Designing an antibody Fv against a Bacillota DUF1871 domain-containing protein

This site on the DUF1871 domain-containing protein from Bacillota poses a problem of mixed chemistry. Its largely helical surface sets leucine, methionine and isoleucine among glutamates, lysines and an asparagine, so a binder has to cover nonpolar patches without stranding the polar groups beside them. Nothing here rests on measurement: structures and outcomes alike are predictions.

Target sequence: MDELTEIINAWDPTNLMLHAPDDEYNLEIKMIEELLKTTSSEEELAKGIPNIFLETCGDECITIARKILKEYREHINP

Starting Fv: VH: EVQLQQSGTVLARPGASVKMSCEASGYNLAYYNAHWVKQRPGQGLEWIGAILIARGKTSYIQKFKGKAKLTAVTSTTSVYMELSSLTNEDSAVYYCTLLDILGYVSYWGQGTLVTVSA VL: EIVLTQSPVTLSVTPGDSVSLSCRASRDVGEFLHWFQQTSHESPRLLIKYASTLMSGIPSRFSGSGSGTDFTLSINSVETEDFGMYFCQQTNSFPYTFGGGTKLEIK

Computed backbone of the complex, before any changes:
Amino acid sequence: MDELTEIINAWDPTNLMLHAPDDEYNLEIKMIEELLKTTSSEEELAKGIPNIFLETCGDECITIARKILKEYREHINP
Amino acid sequence: EVQLQQSGTVLARPGASVKMSCEASGYNLAYYNAHWVKQRPGQGLEWIGAILIARGKTSYIQKFKGKAKLTAVTSTTSVYMELSSLTNEDSAVYYCTLLDILGYVSYWGQGTLVTVSA
Amino acid sequence: EIVLTQSPVTLSVTPGDSVSLSCRASRDVGEFLHWFQQTSHESPRLLIKYASTLMSGIPSRFSGSGSGTDFTLSINSVETEDFGMYFCQQTNSFPYTFGGGTKLEIK
Repeated sequence: MDELTEIINAWDPTNLMLHAPDDEYNLEIKMIEELLKTTSSEEELAKGIPNIFLETCGDECITIARKILKEYREHINP
Repeated sequence: EVQLQQSGTVLARPGASVKMSCEASGYNLAYYNAHWVKQRPGQGLEWIGAILIARGKTSYIQKFKGKAKLTAVTSTTSVYMELSSLTNEDSAVYYCTLLDILGYVSYWGQGTLVTVSA
Repeated sequence: EIVLTQSPVTLSVTPGDSVSLSCRASRDVGEFLHWFQQTSHESPRLLIKYASTLMSGIPSRFSGSGSGTDFTLSINSVETEDFGMYFCQQTNSFPYTFGGGTKLEIK
């Protein structure tokens, strides 16, 4: 949870975090958590990321998906 | 099951504006993007734009910037599109669609027919 | 904006024929290419997502292939209900775009 927030805040695809609270991406993080209930695939998670943020992210989508899945696996299947 | 109900046929004059609605029903739809698609008779499908329902964030194809305005009401999962400065070229069927979180179009409304005539 | 070019524009066939419809993207869209069918004055319906994944309830005579810039929708043994319009859509990049369509009609 906190690690997912750190990943998304660091990525900051909409350029909000200079002046926004740490929880500004809470909605998007909840959407990612919903997607993770049904997938463990980097490719599938990467397909959802542009829709979650309504942003084109190109190569960054797969990079962020890998970070998310690595952290999720460490918290769910230690 | 998700259902998309669009507002009824509109007959409008050139220069007017029209606002049409799309109401989504089903479970927690606040996490979905709604998209709008135009289809003129004898022509293909044109993507207009999208709105992230929960945040009101929008994205438009260049042709429709300034022509279309998308809005949403999260509490009712309703999405609206306003078309301004109507011309004959705006006469078409307009579909709202709801994308699965994975980014493919899963649900279509029945369409709203707009007819612009002098 | 990514341009999707569909060919042929019209394809006239007899029921029972097997056909292939082409969609070419102006830039690499990976597997973010989907196929829709519109067989009347009704809303389009999704046939195939992500180039090759057949949607639930779609007959197995439909299949999709390709990645990157070149995609194919195949119909093995066309049936009378298959006549209508077919559109491809890319969802790799905003703005999303559709191809111009292929009309599948009875010879």

Numbering runs sequentially along each chain rather than by an antibody scheme. Binder residues carry a heavy-chain or light-chain label, and all others belong to the target.

In the starting model, heavy-chain Tyr31, Ala54, Ile101 and Leu102 together cover the target's Leu27, Met31, Leu35 and Ile52. Heavy-chain Arg55 and Lys57 pair with glutamates, while light-chain aromatics meet Lys47, Asn51 and the loop from Leu54 to Thr56. Each candidate is built on and compared with the reference, the best design so far.

The heavy-chain Asn33Tyr variant is predicted to bind the target far worse. The asparagine hydrogen-bonds to the backbone of target Asn51 and rests against Leu54. With tyrosine, no reliable binding pose emerges. A large ring probably cannot fit where a short amide approaches the target's main chain so closely.

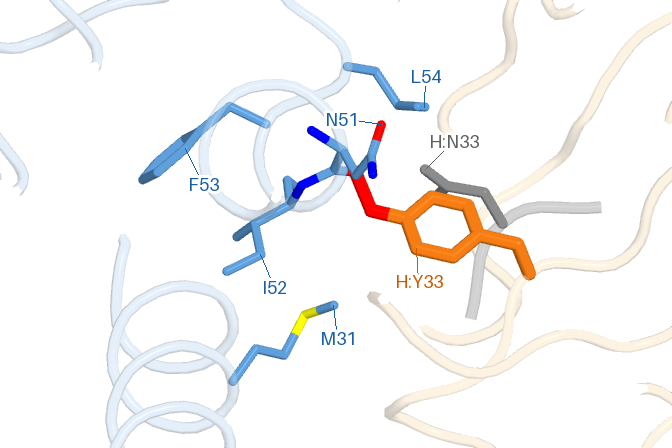
Heavy-chain Asn33Tyr near target Asn51 and Leu54, with the old side chain gray, the new one orange and target residues blue. Only one of the repeated predictions is pictured each time, with dashes for its possible hydrogen bonds; some don't hold up in repeat predictions, and the text doesn't count them.

Judged against the reference, heavy-chain Thr58Tyr confers diminished predicted binding. The threonine only grazes target Leu54, and the candidate cannot be placed on the target with confidence. So faint a contact does not explain the loss.

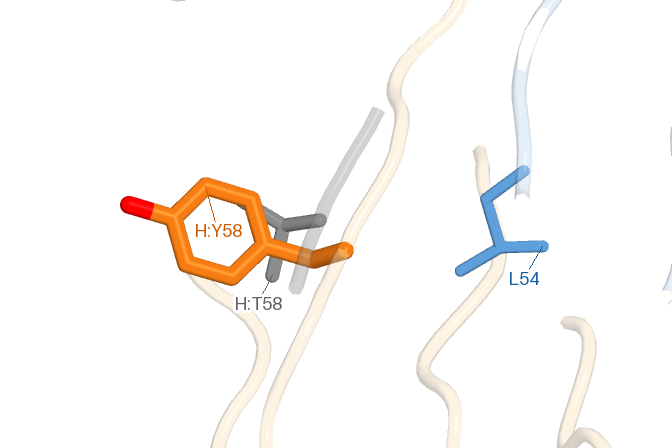
Heavy-chain Thr58Tyr beside target Leu54.

Following light-chain Phe94Leu, the binder is expected to hold the target about as strongly as before. Leucine, like phenylalanine, lies against target Leu54 and Glu55, and the backbone hydrogen bond to Thr56 persists. Heavy-chain Lys57 gains a hydrogen bond to the Leu54 backbone and light-chain Glu31 a salt bridge to Lys47, without net benefit. A sizeable aliphatic group seems able to replace the ring, but the reference stays as it is.

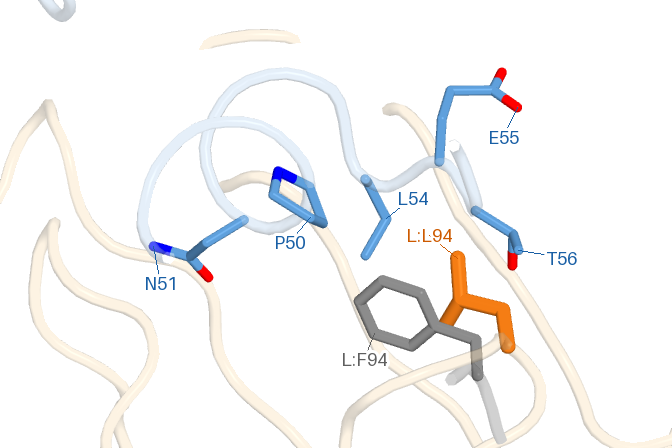
Light-chain Phe94Leu beside target Leu54, Glu55 and Thr56.

Versus the reference, the candidate with heavy-chain Leu52Pro/Ile101Thr and light-chain Phe94Tyr is predicted to be much the weaker binder. It has no dependable pose. Threonine brings a hydroxyl to where isoleucine covers target Met31, Leu35 and Ile52, proline constrains a loop that skims the target, and tyrosine adds polarity near Leu54. Any of these could contribute.

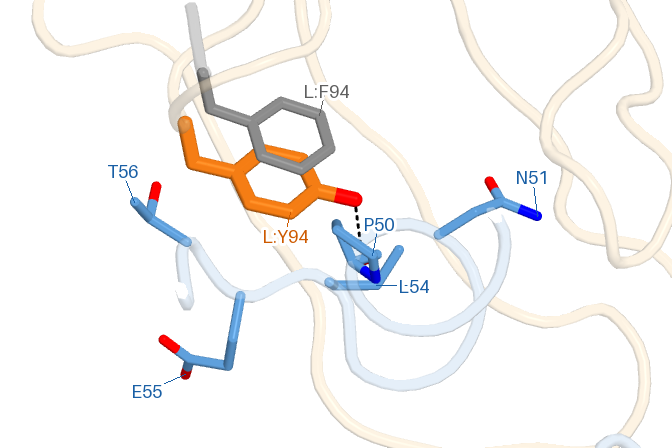
Light-chain Phe94Tyr near target Asn51, Leu54 and Glu55.

The modeled interaction between the target and the heavy-chain Leu52Phe variant suffers. Leucine lightly touches target Glu28, Met31, Asn51, Ile52 and Leu54, whereas phenylalanine leaves the pose uncertain. The space among these residues may be too tight for a rigid ring.

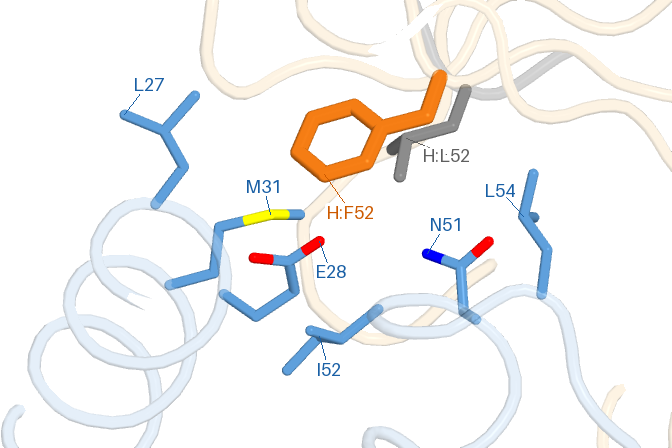
Heavy-chain Leu52Phe among target Met31, Ile52 and Leu54.

When heavy-chain Asn33Tyr/Arg55Gly and light-chain Glu31Gln are modeled together, the complex is greatly destabilized. No credible pose remains. Glycine gives up the arginine's salt bridges to target Glu24 and Glu28, while the light-chain glutamate has no steady contact to lose. Since heavy-chain Asn33Tyr is very damaging alone, the cost of the other edits cannot be read from this candidate.

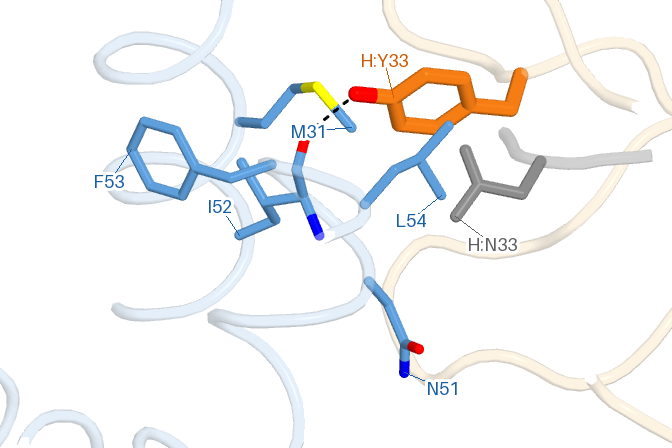
Heavy-chain Asn33Tyr near target Asn51, Phe53 and Leu54.

The heavy-chain Tyr31Ser/Ser59Pro/Leu102Phe variant binds the target far worse in the prediction. Serine removes a ring that spans target Leu27, Met31 and Glu34, proline replaces a residue touching Leu54, and phenylalanine adds bulk at Leu35. With no trustworthy pose, lost coverage, backbone strain and crowding all remain possible causes.

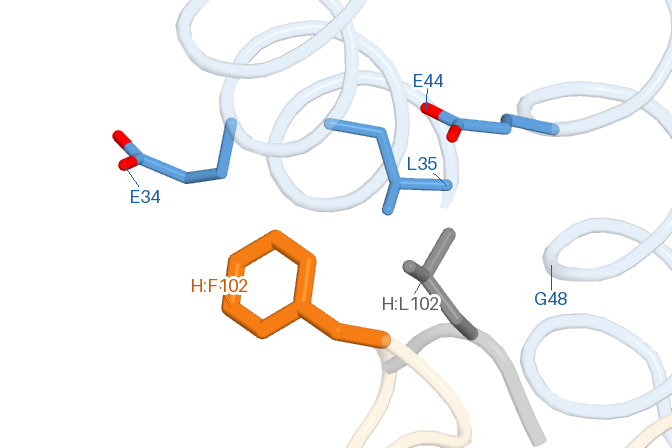
Heavy-chain Leu102Phe near target Glu34 and Leu35.

Against the reference, heavy-chain Ile51Tyr with light-chain Glu31Asp/Tyr50Leu confers diminished computed binding. The candidate finds no convincing placement. Of the replaced residues, only the light-chain tyrosine makes firm contact, lying against target Lys47. Losing that ring is a plausible cause, though it is not isolated here.

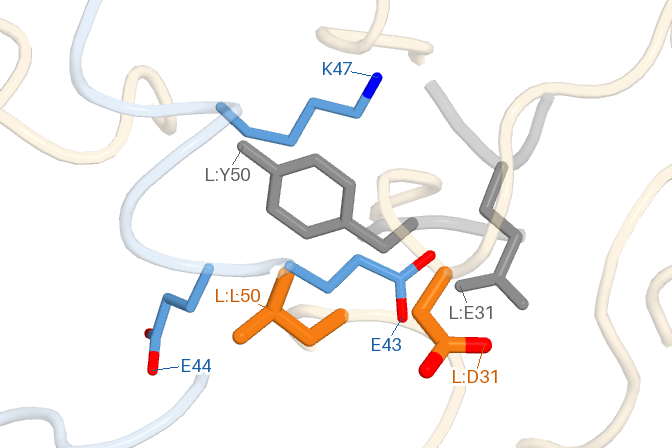
Light-chain Tyr50Leu and Glu31Asp near target Glu43, Glu44 and Lys47.

Following heavy-chain Ala30Glu, the binder is predicted to bind more strongly. Neither alanine nor glutamate touches the target steadily. Elsewhere, heavy-chain Leu52 settles onto target Met31 and heavy-chain Tyr104 hydrogen-bonds to Glu44. The benefit may therefore be indirect, through a small shift in how the loops sit. This candidate becomes the reference.

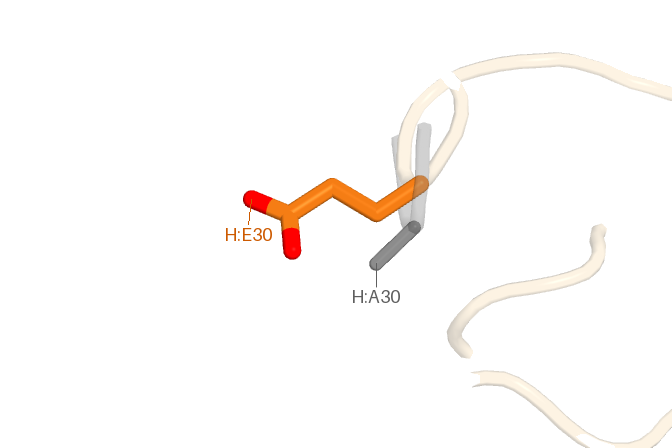
Heavy-chain Ala30Glu, with no target residue close enough to be drawn.

Versus this new reference, the heavy-chain Leu52Ser variant is probably the weaker binder, as modeled. Leucine now covers target Met31 and Leu54, but serine only brushes Leu54. Heavy-chain Lys57 also loses its hydrogen bond to Thr14, and a new one from heavy-chain Arg55 to Asn26 does not compensate. Taken with the phenylalanine result, this suggests a space suited to a medium-sized nonpolar side chain.

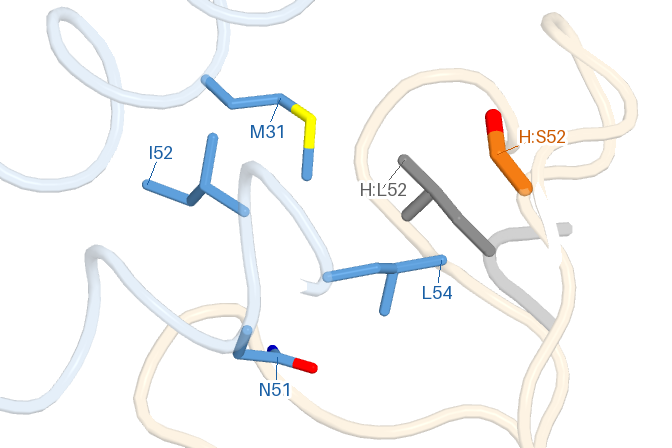
Heavy-chain Leu52Ser near target Met31 and Leu54.

The predicted interaction between the target and the light-chain Phe94Tyr variant suffers. Tyrosine keeps the contacts with target Leu54, Glu55 and Thr56 and adds a hydrogen bond to Asn51. However, heavy-chain Leu52 leaves Met31 and heavy-chain Tyr104 lets go of Glu44. In this setting the extra bond may come at the price of fit elsewhere.

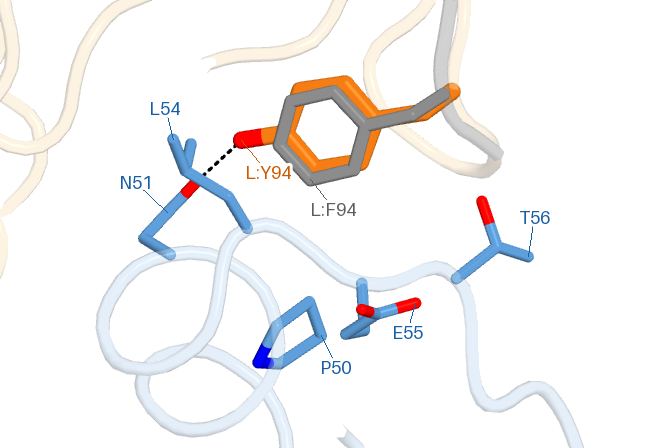
Light-chain Phe94Tyr beside target Asn51, Leu54 and Glu55.

Modeling heavy-chain Ala50Leu/Ile51Tyr with light-chain Phe94Ser leaves the complex severely destabilized. Both heavy-chain edits enlarge residues at the margin of target Leu54, while serine removes the ring that lies against it. The pose is unresolved, so crowding cannot be separated from lost coverage.

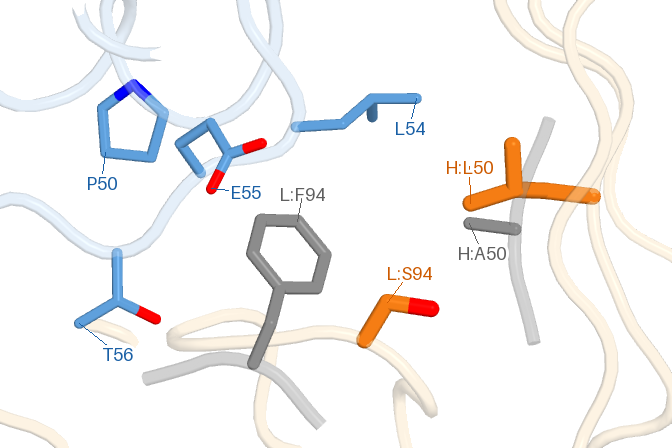
Light-chain Phe94Ser and heavy-chain Ala50Leu near target Leu54 and Glu55.

The heavy-chain Gly103His variant is computed to bind the target better. Glycine grazes target Asn51, and histidine has no steady contact at all. Around it the interface rearranges: heavy-chain Ile101 trades Leu35 for Asn51, heavy-chain Glu30 takes over from heavy-chain Ala54 on Leu27, and heavy-chain Lys57 hydrogen-bonds to the Leu54 backbone. Replacing a flexible glycine may reshape or steady the loop, though the contacts give no clear explanation. The edit is carried into the reference.

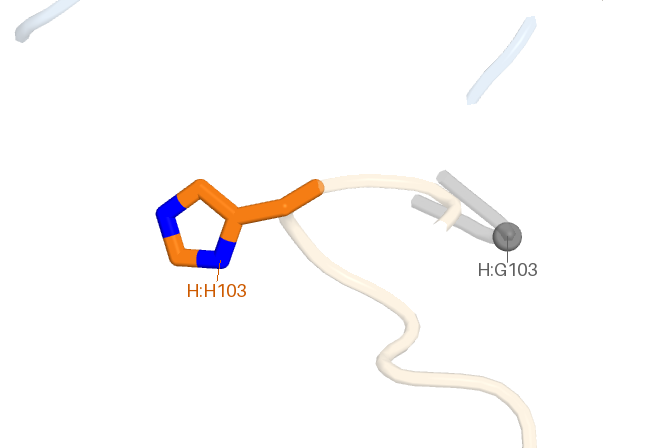
Heavy-chain Gly103His, with the old binder laid onto the new pose and no target residue close enough to be drawn.

Judged against that reference, light-chain Tyr50Asn reduces predicted binding. Tyrosine here both lies against target Lys47 and hydrogen-bonds to Asn51, whereas asparagine keeps neither contact. Light-chain Tyr96 picks up a bond to Asn51, but heavy-chain Tyr104 loses its hold on that residue. Polarity alone seems insufficient without the reach and flat face of the ring.

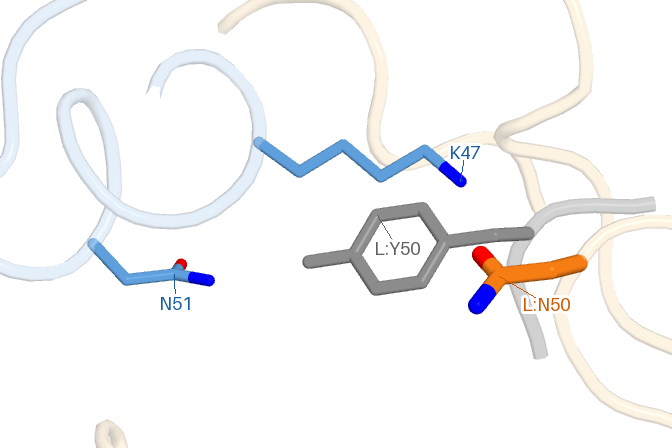
Light-chain Tyr50Asn near target Lys47 and Asn51.

With heavy-chain Asn33Ser/Arg55Lys and light-chain Phe94Tyr, the binder is expected to bind more strongly. Serine gives up the asparagine's contacts with target Asn51 and Leu54. Lysine keeps the arginine's bond to the Glu24 backbone and its salt bridge to Glu28, while also pairing with the Glu24 side chain and lying along Glu28. Tyrosine preserves the contacts of phenylalanine. Elsewhere, heavy-chain Leu52 and Ala54 close onto Leu27.

The improved charge pairing is an appealing explanation, but no edit can take the credit alone. Light-chain Phe94Tyr is unfavorable by itself on an earlier reference, so it is either carried by its partners or suited to its new surroundings. All three edits enter the reference.

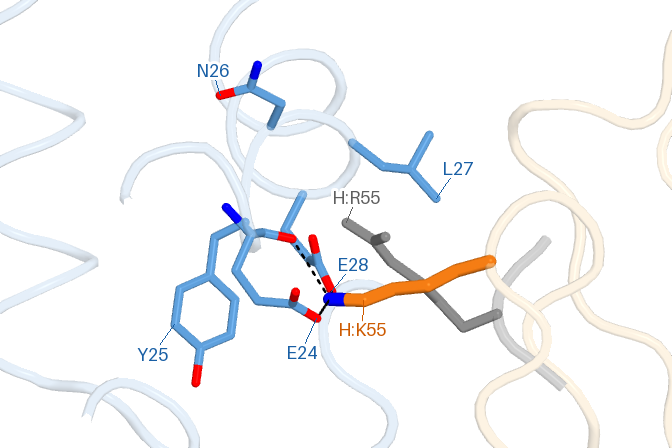
Heavy-chain Arg55Lys beside target Glu24, Leu27 and Glu28.

Versus the updated reference, the light-chain Tyr94Ala variant is predicted to be by far the weaker binder. The backbone hydrogen bond to target Thr56 survives, but the side-chain contacts with Leu54 and Glu55 vanish. Heavy-chain Lys57 loses Thr14 and Leu54, and light-chain Tyr96 loses Asn51. Although heavy-chain Ala50 and Leu52 move onto Leu54, they apparently cannot replace a bulky side chain at this position.

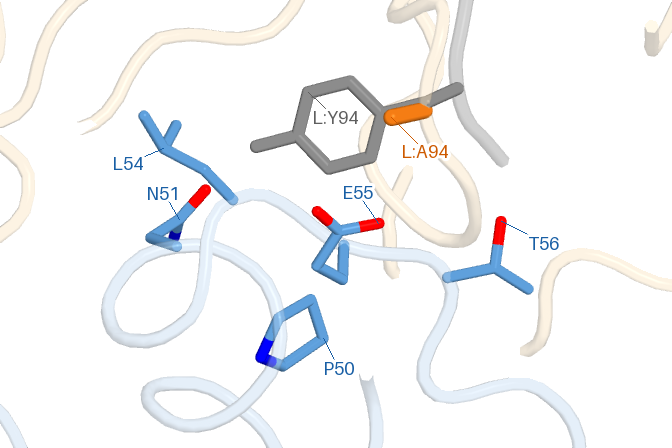
Light-chain Tyr94Ala beside target Leu54, Glu55 and Thr56.

The computed interaction with the target suffers heavily under heavy-chain Tyr31Phe/Leu52Asn and light-chain Tyr94Phe. Both phenylalanines keep the contacts of the tyrosines they replace. Asparagine, however, gives up the leucine's hold on target Leu27 and merely skims the nonpolar patch. Heavy-chain Ala54 also leaves Leu27, and a new salt bridge from heavy-chain Glu30 to Lys30 brings no rescue. The asparagine is the likeliest cause, given the earlier serine result, but it is not tested alone.

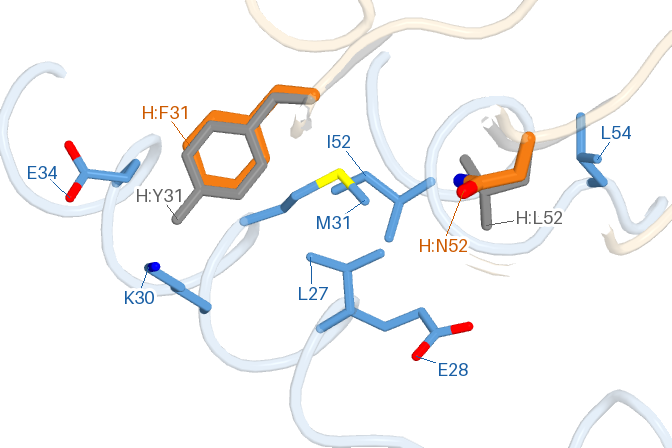
Heavy-chain Tyr31Phe and Leu52Asn near target Leu27, Met31 and Glu34.

The best design overall carries heavy-chain Ala30Glu/Asn33Ser/Arg55Lys/Gly103His and light-chain Phe94Tyr. It is predicted to bind far better than the starting Fv, although confidence in its modeled interface is only moderate.

Final Fv: VH: EVQLQQSGTVLARPGASVKMSCEASGYNLEYYSAHWVKQRPGQGLEWIGAILIAKGKTSYIQKFKGKAKLTAVTSTTSVYMELSSLTNEDSAVYYCTLLDILHYVSYWGQGTLVTVSA VL: EIVLTQSPVTLSVTPGDSVSLSCRASRDVGEFLHWFQQTSHESPRLLIKYASTLMSGIPSRFSGSGSGTDFTLSINSVETEDFGMYFCQQTNSYPYTFGGGTKLEIK

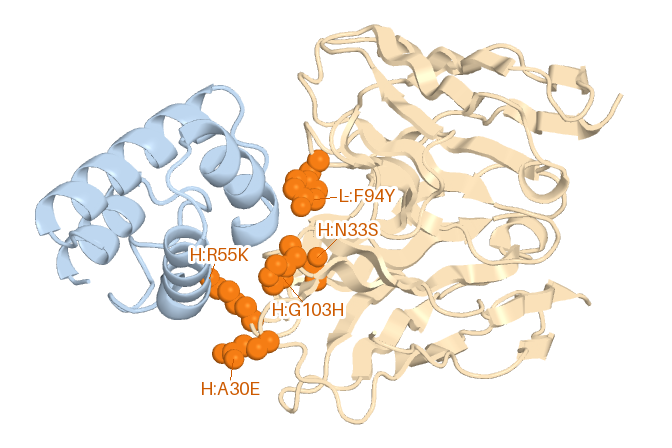
The whole final complex, with the target pale blue, the binder pale orange and side chains that differ from the start as orange spheres.

The predictions favor a binder that covers the target's Leu27, Met31, Leu35 and Ile52 with well-fitted nonpolar groups, supplied here by heavy-chain Tyr31, Leu52, Ile101 and Leu102. Of these, only heavy-chain position 52 is varied alone, and it prefers leucine to both a larger ring and a small polar group. The best design meets target Glu24, Glu28 and Glu55 with positive charge, from heavy-chain Lys55 and Lys57. Light-chain position 94 needs bulk against target Leu54 and Glu55, with leucine matching phenylalanine and tyrosine of uncertain merit. Light-chain position 50 favors tyrosine, which reaches both Lys47 and Asn51.

Heavy-chain Glu30 and His103 are also favored, apparently for indirect effects. The predictions argue against large rings at heavy-chain positions 33, 52 and 58, and against short side chains at light-chain positions 50 and 94. They also caution against valuing a new hydrogen bond or salt bridge when it comes with a loss of nonpolar packing.